Fitting an antibody Fv to a bacterial cupin

How can a binder cover greasy side chains without stranding the charges and backbone groups beside them, away from water? That is the problem at this site on a bacterial cupin type-2 domain-containing protein. All structures and binding outcomes here are computed predictions, and none comes from an assay.

Target sequence: MKKINIIEEGPFKDTGHGTLWVHDSANFRIVNFNFKAGQQLAVHSHDVDGELSIVVLSGEGEFLGADDATIPAKTGDVLVCPIATPHGIRSITDMRVLVTIAPPP

Starting antibody Fv: VH: QVQLVQSGAEVKKPGASVKVSCKAFGYTFTTRNMHWVRQAPGQGLEWVGWIKPSDGKTNYAQKFQGRVTMTRDTSISTAYMELSRLRSDDTAVYYCARKDDDNPLAFIWGQGTMVTVSS VL: DIQMTQSPSSVSASVGDRVTIACRASESIIDALNWYQQRPGKAPQLLIYAWDKLESGVPSRFSGSGSGTDFTLTINSLQPEDFATYYCQQIVFKPLTFGGGTKLEIK

Co-folded model of the target and the binder:
């Protein structure tokens, strides 16, 4: 059994974004991203059959898609999408998210 | 006390095949992918691919697609990498590796297996 | 595939020197950047993971920095045991890819 507290261990970073690698196995990957206001994870995708979820643990921002599409993102929101579909995150406030990807790209 | 123990050095002629084994100790073999990485003498590291021991699914780097076959025998906790149609530039140390339990970005490495391809 | 470009390919230095090694990814690797040390005849050993985190037992004279696509390994006050080859690696996207290596030699 392995336990990690995102609030205690998840870093912020002055440039880019903060990252905490929680889990990476044959079956799935869990990564925490932490954004200071205005930071982002740029839109990307991978040619892999599979799905991901993004849970907003704190703060507010936007989920990003293809062609500059955006969906508002706030604490408690969950995005689910195929790994192959363009996806990204942009923060408005300081923001913490948890991403689970299956299978790992 | 996770440990990966690989088979001994091999000398092969061009055109032959080689099969390297990697026996796992100290954990449940099916819980982690087994990666293979090689290093030619005096050169850098190169990822070959991985096998998922629970179901035998594989992912190979494009460079090796069609020449590499990864298999496993779960009854003896052993992974295998077979490389066919060997050429002199396949001469390398071949490592098996698995992800660490506590640090998901770290690998635990086998000791390496030298494969020499010469005429 | 994500290309990892490492520079310099070799460096000569003396004990006590400060050395920096650069690694550039062709695309963002979401801070999943590892640094390995490899001594002759040995398997690579993890030095730094997640761009700036020291693996257990690694001396504090080693540090990682950078973000996005540009990362740096720094060795402060070089010791005799630090003469080895250093590799960067991205561990997030298949195929996993390594830098070409930097050989650190005694001047």
């Amino acid at each position: 059994m392995k336990k990690i507290n995102i609030i205690e261990e998840g870093p912020f970073k002055d440039t880019g974004h903060g990252t905490l690698w929680v889990h990476d196995s044959a079956n799935f990957r869990i990564v925490n991203f932490n954004f200071k206001a205005g930071q982002q994870l740029a839109v990307h995708s991978h040619d892999v059959d599979g799905e991901l979820s993004i849970v907003v643990l704190s703060g507010e921002g936007e989920f990003l898609g293809a062609d500059d599409a955006t969906i508002p993102a706030k604490t408690g929101d969950v995005l689910v999408c195929p790994i192959a579909t363009p996806h990204g995150i942009r923060s408005i406030t300081d923001m913490r998210v948890l991403v689970t990807i299956a299978p790992p790209p | 006390q996770v440990q990966l123990v690989q088979s001994g050095a091999e000398v092969k002629k061009p055109g032959a095949s080689v099969k390297v084994s990697c026996k796992a100790f100290g954990y449940t073999f099916t819980t982690r992918n087994m990666h293979w990485v090689r290093q030619a003498p005096g050169q850098g590291l190169e990822w070959v691919g991985w096998i998922k021991p629970s179901d035998g699914k594989t992912n190979y780097a494009q460079k090796f697609q069609g020449r590499v076959t990864m298999t496993r025998d779960t009854s003896i906790s052993t992974a295998y990498m077979e490389l066919s149609r060997l050429r002199s530039d396949d001469t390398a140390v071949y490592y098996c590796a698995r992800k660490d339990d506590d640090n998901p970005l770290a690998f635990i490495w086998g000791q390496g297996t030298m494969v020499t391809v010469s005429s | 595939d994500i290309q990892m470009t490492q520079s310099p390919s070799s460096v000569s230095a003396s004990v006590g020197d400060r050395v920096t090694i650069a690694c550039r990814a062709s695309e963002s690797i979401i801070d999943a950047l590892n640094w390995y040390q490899q001594r002759p005849g040995k398997a690579p050993q993890l030095l730094i993971y997640a761009w700036d985190k020291l693996e257990s037992g690694v001396p504090s004279r080693f540090s990682g920095s950078g973000s996005g696509t540009d990362f740096t390994l720094t060795i402060n006050s070089l010791q005799p045991e630090d003469f080895a080859t250093y590799y960067c690696q991205q561990i997030v996207f298949k195929p996993l890819t390594f830098g070409g290596g930097t050989k650190l030699e005694i001047k």

The prefixes H: and L: mark the binder's heavy and light chains, and unprefixed residues belong to the target. Numbering runs sequentially along each chain. Every trial starts from the parent sequence, the best design so far, which stays unchanged unless a variant improves on it.

How does H:p.Asp102Ala compare with the parent sequence? It probably matches it. The CDR-H3 aspartate only grazes Lys2, and alanine makes no lasting contact, so this acidic side chain seems to contribute little.

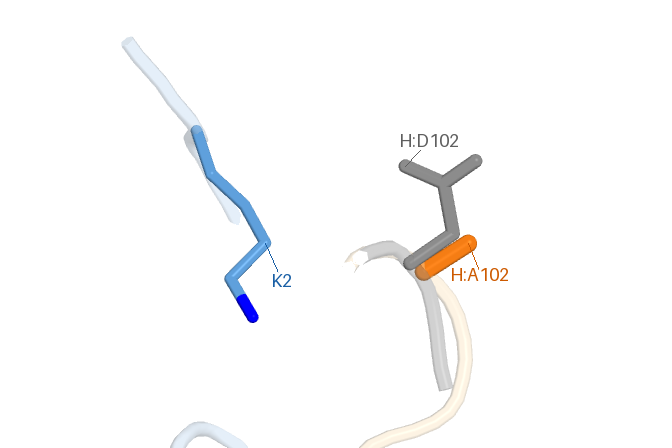
H:p.Asp102Ala is shown near Lys2, with the old side chain gray, the new one orange and the target blue. These views use one predicted model apiece and draw its polar contacts as dashes; the text counts only contacts that most of the models share.

Is it true, as a colleague thinks, that L:p.Asp31Ser/L:p.Ala32Gln weakens binding? Yes, predicted binding is far weaker. In CDR-L1, L:Asp31 forms a salt bridge with Lys13 and a hydrogen bond to Thr19, while L:Ala32 rests against Trp21. The variant cannot be placed reliably, so its contacts are unknown. Lost charge pairing and crowding beside Trp21 are both plausible causes.

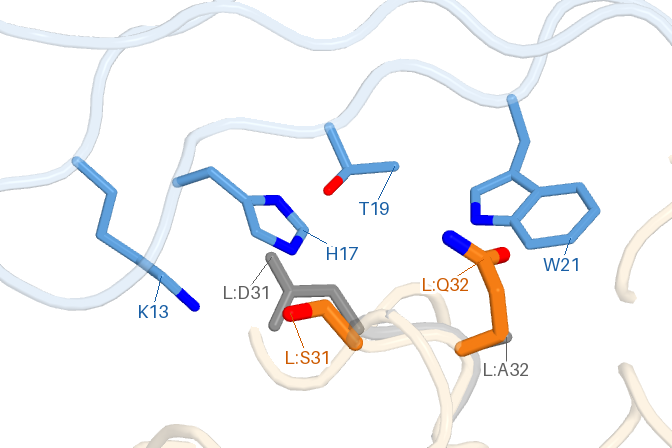
L:p.Asp31Ser/L:p.Ala32Gln is laid onto the earlier design's pose beside Lys13, His17, Thr19 and Trp21.

Is predicted binding up, down or flat after H:p.Leu105Tyr? Flat. Like leucine, tyrosine at this CDR-H3 position lies against Trp21. It adds a hydrogen bond to that residue's backbone, and L:Ile91 also reaches Trp21. The new bond may merely repay the cost of taking a hydroxyl out of water.

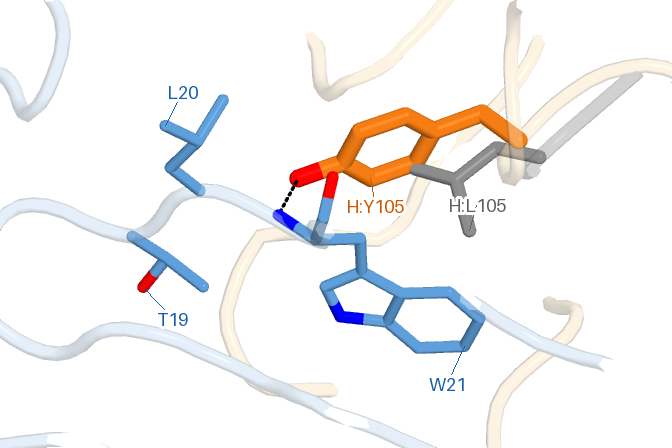
H:p.Leu105Tyr is shown with Thr19, Leu20 and Trp21.

How does H:p.Arg32Gln fare against the parent sequence? It probably outperforms it. Arginine at this CDR-H1 position has no stable partner, whereas glutamine settles against Ser25. A shorter, neutral side chain may fit this target loop more easily. The mutation is carried forward.

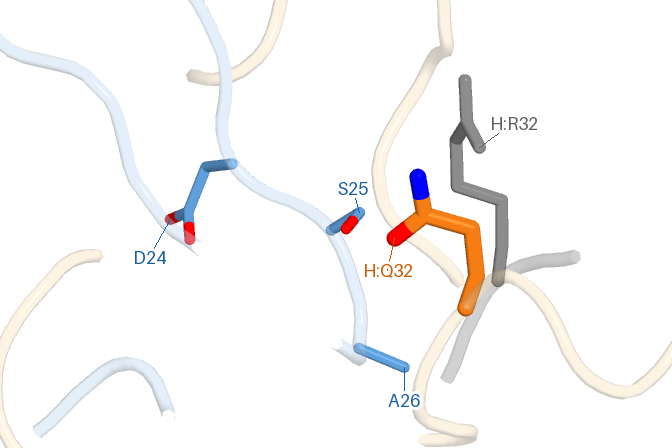
H:p.Arg32Gln is shown with Asp24, Ser25 and Ala26.

Does H:p.Leu105Gln/L:p.Asp31Gln bind more poorly, as a colleague suggests? Yes, it is predicted to. H:Gln105 still touches Trp21, but is more polar than leucine. L:Gln31 keeps a hydrogen bond to Thr19 and adds one to the His17 backbone, while the Lys13 salt bridge passes to L:Asp52. L:Ile30 also loses its hold on Trp21. Either mutation could be responsible.

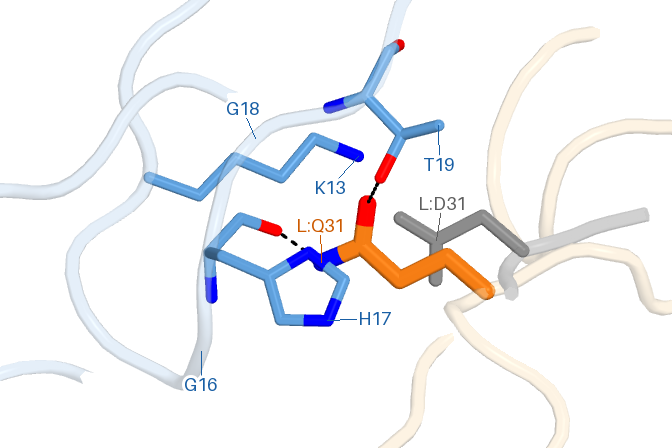
L:p.Asp31Gln is shown with Lys13, His17 and Thr19.

Up, down or flat: where does computed binding go after L:p.Ala32Tyr/L:p.Lys94Asp? Down. Tyrosine touches Thr19 as well as alanine's partner Trp21, but L:Ile30 comes away from Trp21 and H:Pro104 from His23. In CDR-L3, aspartate only brushes Pro105, which lysine lies against. The bulky ring may displace its neighbors, though the two mutations' effects cannot be separated.

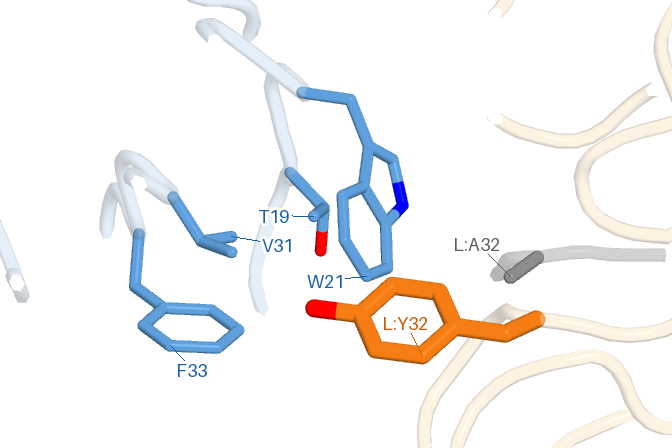
L:p.Ala32Tyr is shown with Thr19, Trp21, Val31 and Phe33.

What does H:p.Lys52Arg/L:p.Ile91Val do to this binder? It probably improves on the parent sequence. In CDR-H2, arginine contacts Ala26 as lysine does. Valine in CDR-L3 grazes Arg29, where isoleucine has no lasting contact. Nearby, H:Gln32 hydrogen-bonds to the Asp24 backbone, H:Pro104 trades Asp24 for Val22, H:Leu105 reaches Asp24, and H:Asn33 leaves Ala26. This resettling may explain the gain, which neither mutation can claim alone. Both are carried forward.

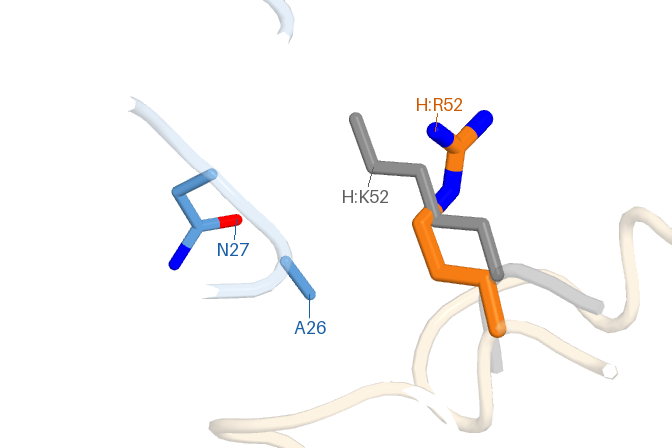
H:p.Lys52Arg is shown with Ala26 and Asn27.

Would you agree with a colleague that H:p.Asp102Glu/H:p.Pro104Leu weakens binding? No, predicted binding is comparable. Glutamate gives up aspartate's faint touch on Lys2, and leucine covers Trp21, Val22 and His23 just as proline does. Either nonpolar residue appears to suit this strand.

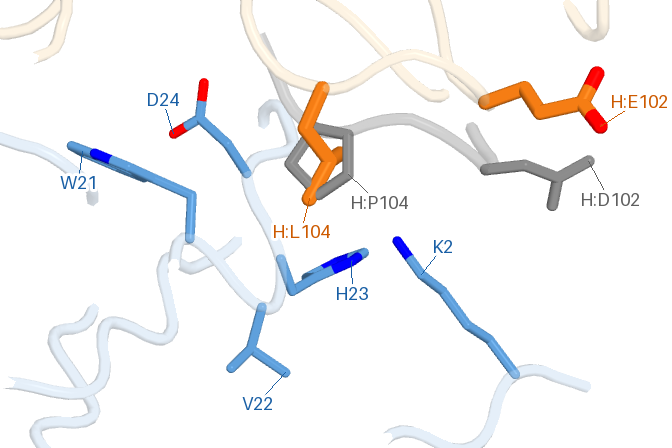
H:p.Asp102Glu/H:p.Pro104Leu is shown with Lys2 and Trp21 through Asp24.

Does L:p.Lys53Glu/L:p.Phe93Ser move modelled binding up or down, or leave it flat? Down. The charge reversal in CDR-L2 removes a marginal contact with Leu20. In CDR-L3, phenylalanine against His46 gives way to serine against Pro105. H:Gln32 also loses its bond to the Asp24 backbone, and H:Pro104 slips from Val22 to Asp24. This trial alone cannot apportion the loss.

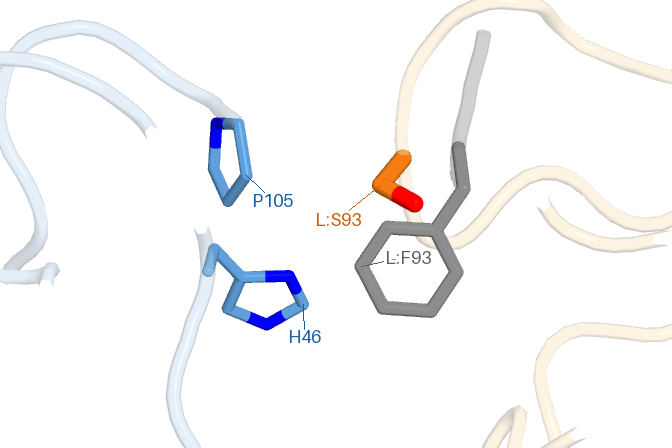
L:p.Phe93Ser is shown with His46 and Pro105.

How does H:p.Pro104Leu alone compare with the parent sequence? It probably matches it. Leucine again preserves the contacts with Trp21, Val22 and His23, suggesting that nonpolar coverage matters more here than proline's rigid ring.

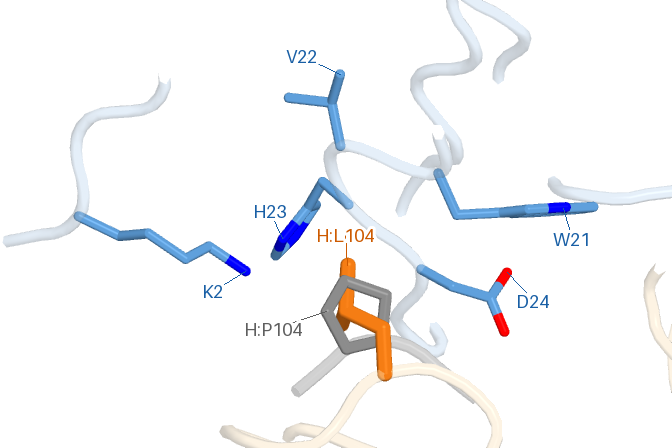
H:p.Pro104Leu is shown with Lys2 and Trp21 through Asp24.

Is H:p.Arg52Asp/H:p.Asp101Ile a poorer binder, as a colleague supposes? No, computed binding is similar. Aspartate scarcely reaches arginine's partner Ala26, and H:Thr31 loses its backbone bond to that residue. H:Ile101 keeps the hydrogen bond to Lys2, which uses the binder's backbone and so need not depend on an aspartate side chain.

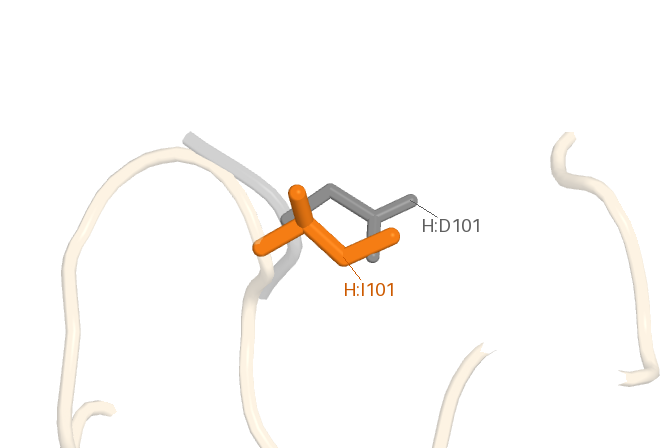
H:p.Asp101Ile is shown with no target residue close enough to draw.

Is predicted binding up, down or flat with L:p.Lys53Glu alone? Down. A glancing contact with Leu20 becomes one with Lys13, while H:Lys99 and H:Leu105 stop packing against Asp24 and H:Pro104 leaves Val22. This mutation could account for the earlier loss alongside L:p.Phe93Ser, although its own sparse contacts do not explain why.

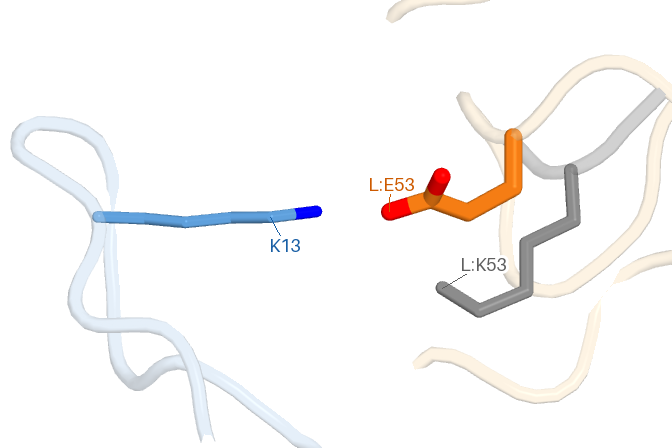
L:p.Lys53Glu is shown near Lys13, with the old binder laid onto the new pose.

How does L:p.Trp51Ala/L:p.Phe93Ser affect this binder? It probably performs like the parent sequence. Alanine in CDR-L2 gives up tryptophan's contact with Lys13, and serine again exchanges His46 for Pro105. Hydrogen bonds appear from L:Asp31 to Trp21 and from the L:Val91 backbone to Arg29, while CDR-H3 loses some packing. Both rings may be dispensable, or gains and losses may cancel.

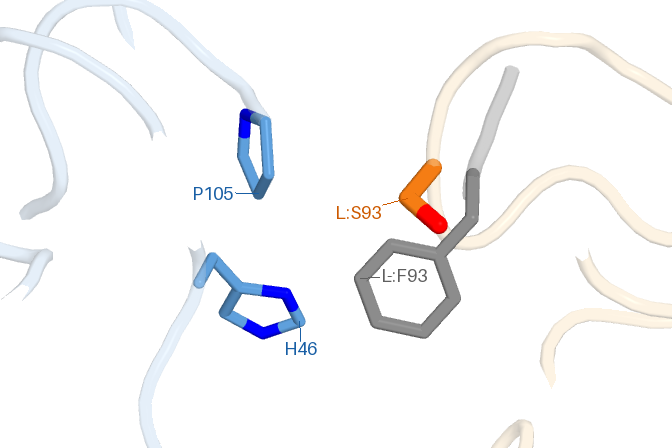
L:p.Phe93Ser is shown beside His46 and Pro105.

Is a colleague right to expect weaker binding from L:p.Val92Gln? Yes, according to the prediction. Glutamine keeps valine's Trp21 contact and backbone bond to Arg29, but H:Gln32 loses its bond to Asp24 and H:Pro104 leaves Val22. A longer, polar side chain in this part of CDR-L3 may shift how the whole Fv sits.

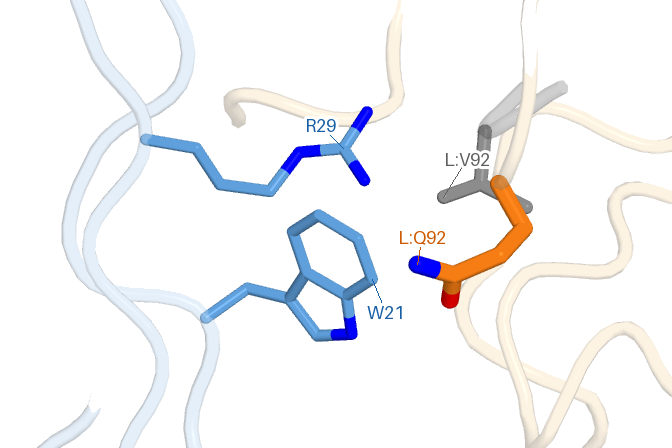
L:p.Val92Gln is shown with Trp21 and Arg29.

Up, down or flat: what is predicted for binding after L:p.Lys53Val? Far down. Valine lacks even lysine's slight touch on Leu20, and again the heavy chain loses contacts with Val22 and Asp24. Local contacts cannot explain so large a drop. Since glutamate and valine both fare worse, lysine may help through its charge or by supporting the loop.

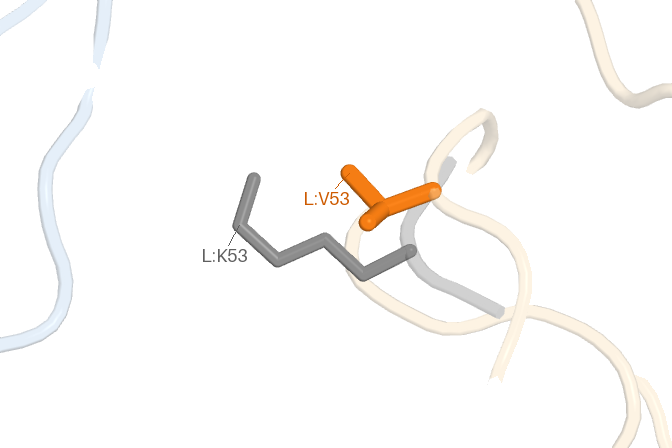
L:p.Lys53Val is shown with the old binder laid onto the new pose and no target residue close enough to draw.

How does H:p.Arg52Lys/L:p.Phe93Ser measure up to the parent sequence? It probably outperforms it. The restored lysine keeps the Ala26 contact and adds a hydrogen bond to Asn27. Serine meets Pro105 in place of phenylalanine's contact with His46, and the L:Val91 backbone bonds to Arg29, although L:Val92 leaves Trp21. The added hydrogen bonds may help, but neither mutation is tested alone. Both are carried forward.

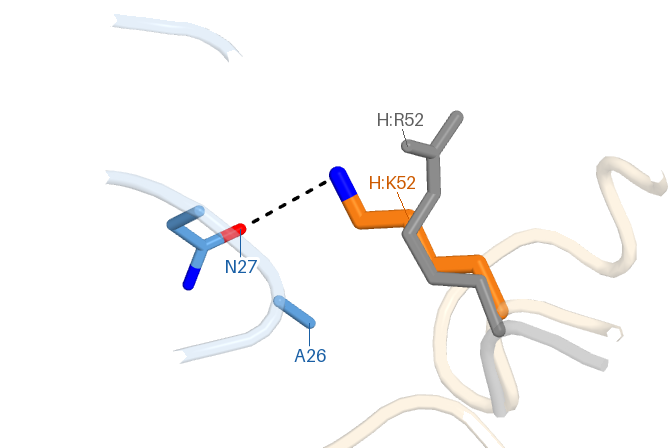
H:p.Arg52Lys is shown with Ala26 and Asn27.

Does H:p.Leu105Phe/L:p.Val92Lys weaken binding, as a colleague believes? Yes, modelled binding is far weaker. Phenylalanine retains leucine's contact with Trp21 but not Asp24. Lysine keeps the backbone bond to Arg29 and reaches His46, while H:Thr31, H:Gln32 and H:Lys52 lose contacts with Asp24 or Ala26. A long, polar replacement for L:Val92 may again unsettle the fit, though phenylalanine could share the blame.

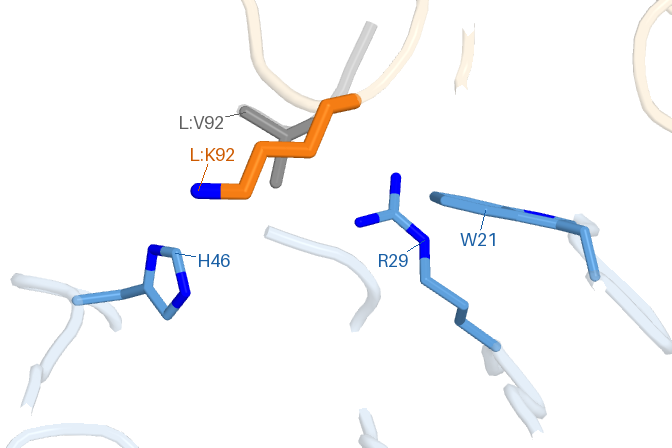
L:p.Val92Lys is shown with Trp21, Arg29 and His46.

Is computed binding up, down or flat after L:p.Ile29Val? Flat. Neither residue at this CDR-L1 position holds a contact with the target, so trimming one carbon apparently matters little.

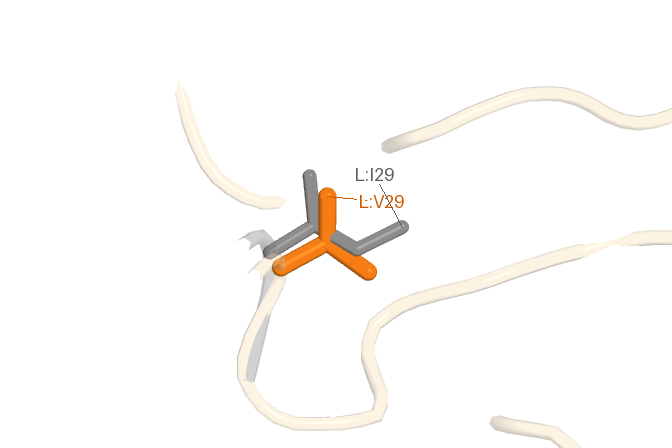
L:p.Ile29Val is shown with no target residue close enough to draw.

The best design of the series carries H:p.Arg32Gln/L:p.Ile91Val/L:p.Phe93Ser and is predicted to bind far better than the starting Fv.

Final sequence: VH: QVQLVQSGAEVKKPGASVKVSCKAFGYTFTTQNMHWVRQAPGQGLEWVGWIKPSDGKTNYAQKFQGRVTMTRDTSISTAYMELSRLRSDDTAVYYCARKDDDNPLAFIWGQGTMVTVSS VL: DIQMTQSPSSVSASVGDRVTIACRASESIIDALNWYQQRPGKAPQLLIYAWDKLESGVPSRFSGSGSGTDFTLTINSLQPEDFATYYCQQVVSKPLTFGGGTKLEIK

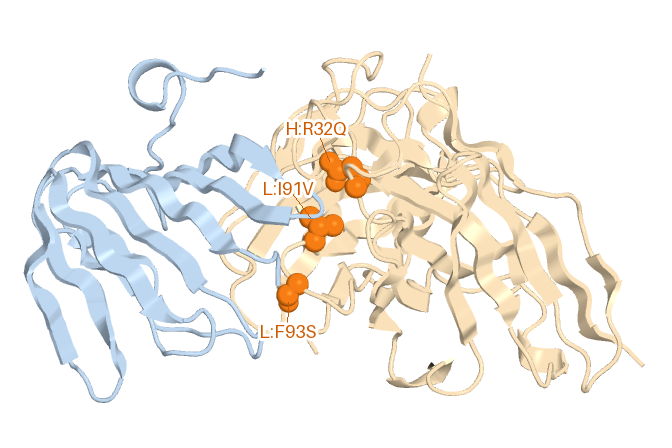
The whole final complex is shown with the target pale blue, the binder pale orange and the side chains that differ from the start as orange spheres.

For this target, the predictions favor nonpolar cover around Trp21, supplied by L:Ile30, a small L:Ala32, H:Pro104 and H:Leu105. Leucine can stand in for that proline, and tyrosine for that leucine. Around this core they favor complementary charges, with L:Asp31 facing Lys13 and H:Lys99 facing Asp24, and hydrogen bonds from a neutral H:Gln32 to the Asp24 backbone and from H:Lys52 to Asn27.

In CDR-L3, the favored combination is compact: L:Val91 and L:Val92 offer their backbones to Arg29, and L:Ser93 lies against Pro105. The predictions argue against long, polar replacements for L:Val92 and against replacing L:Lys53, despite its slight contact. On the evidence of paired mutations only, they also discourage neutralizing L:Asp31 or enlarging L:Ala32.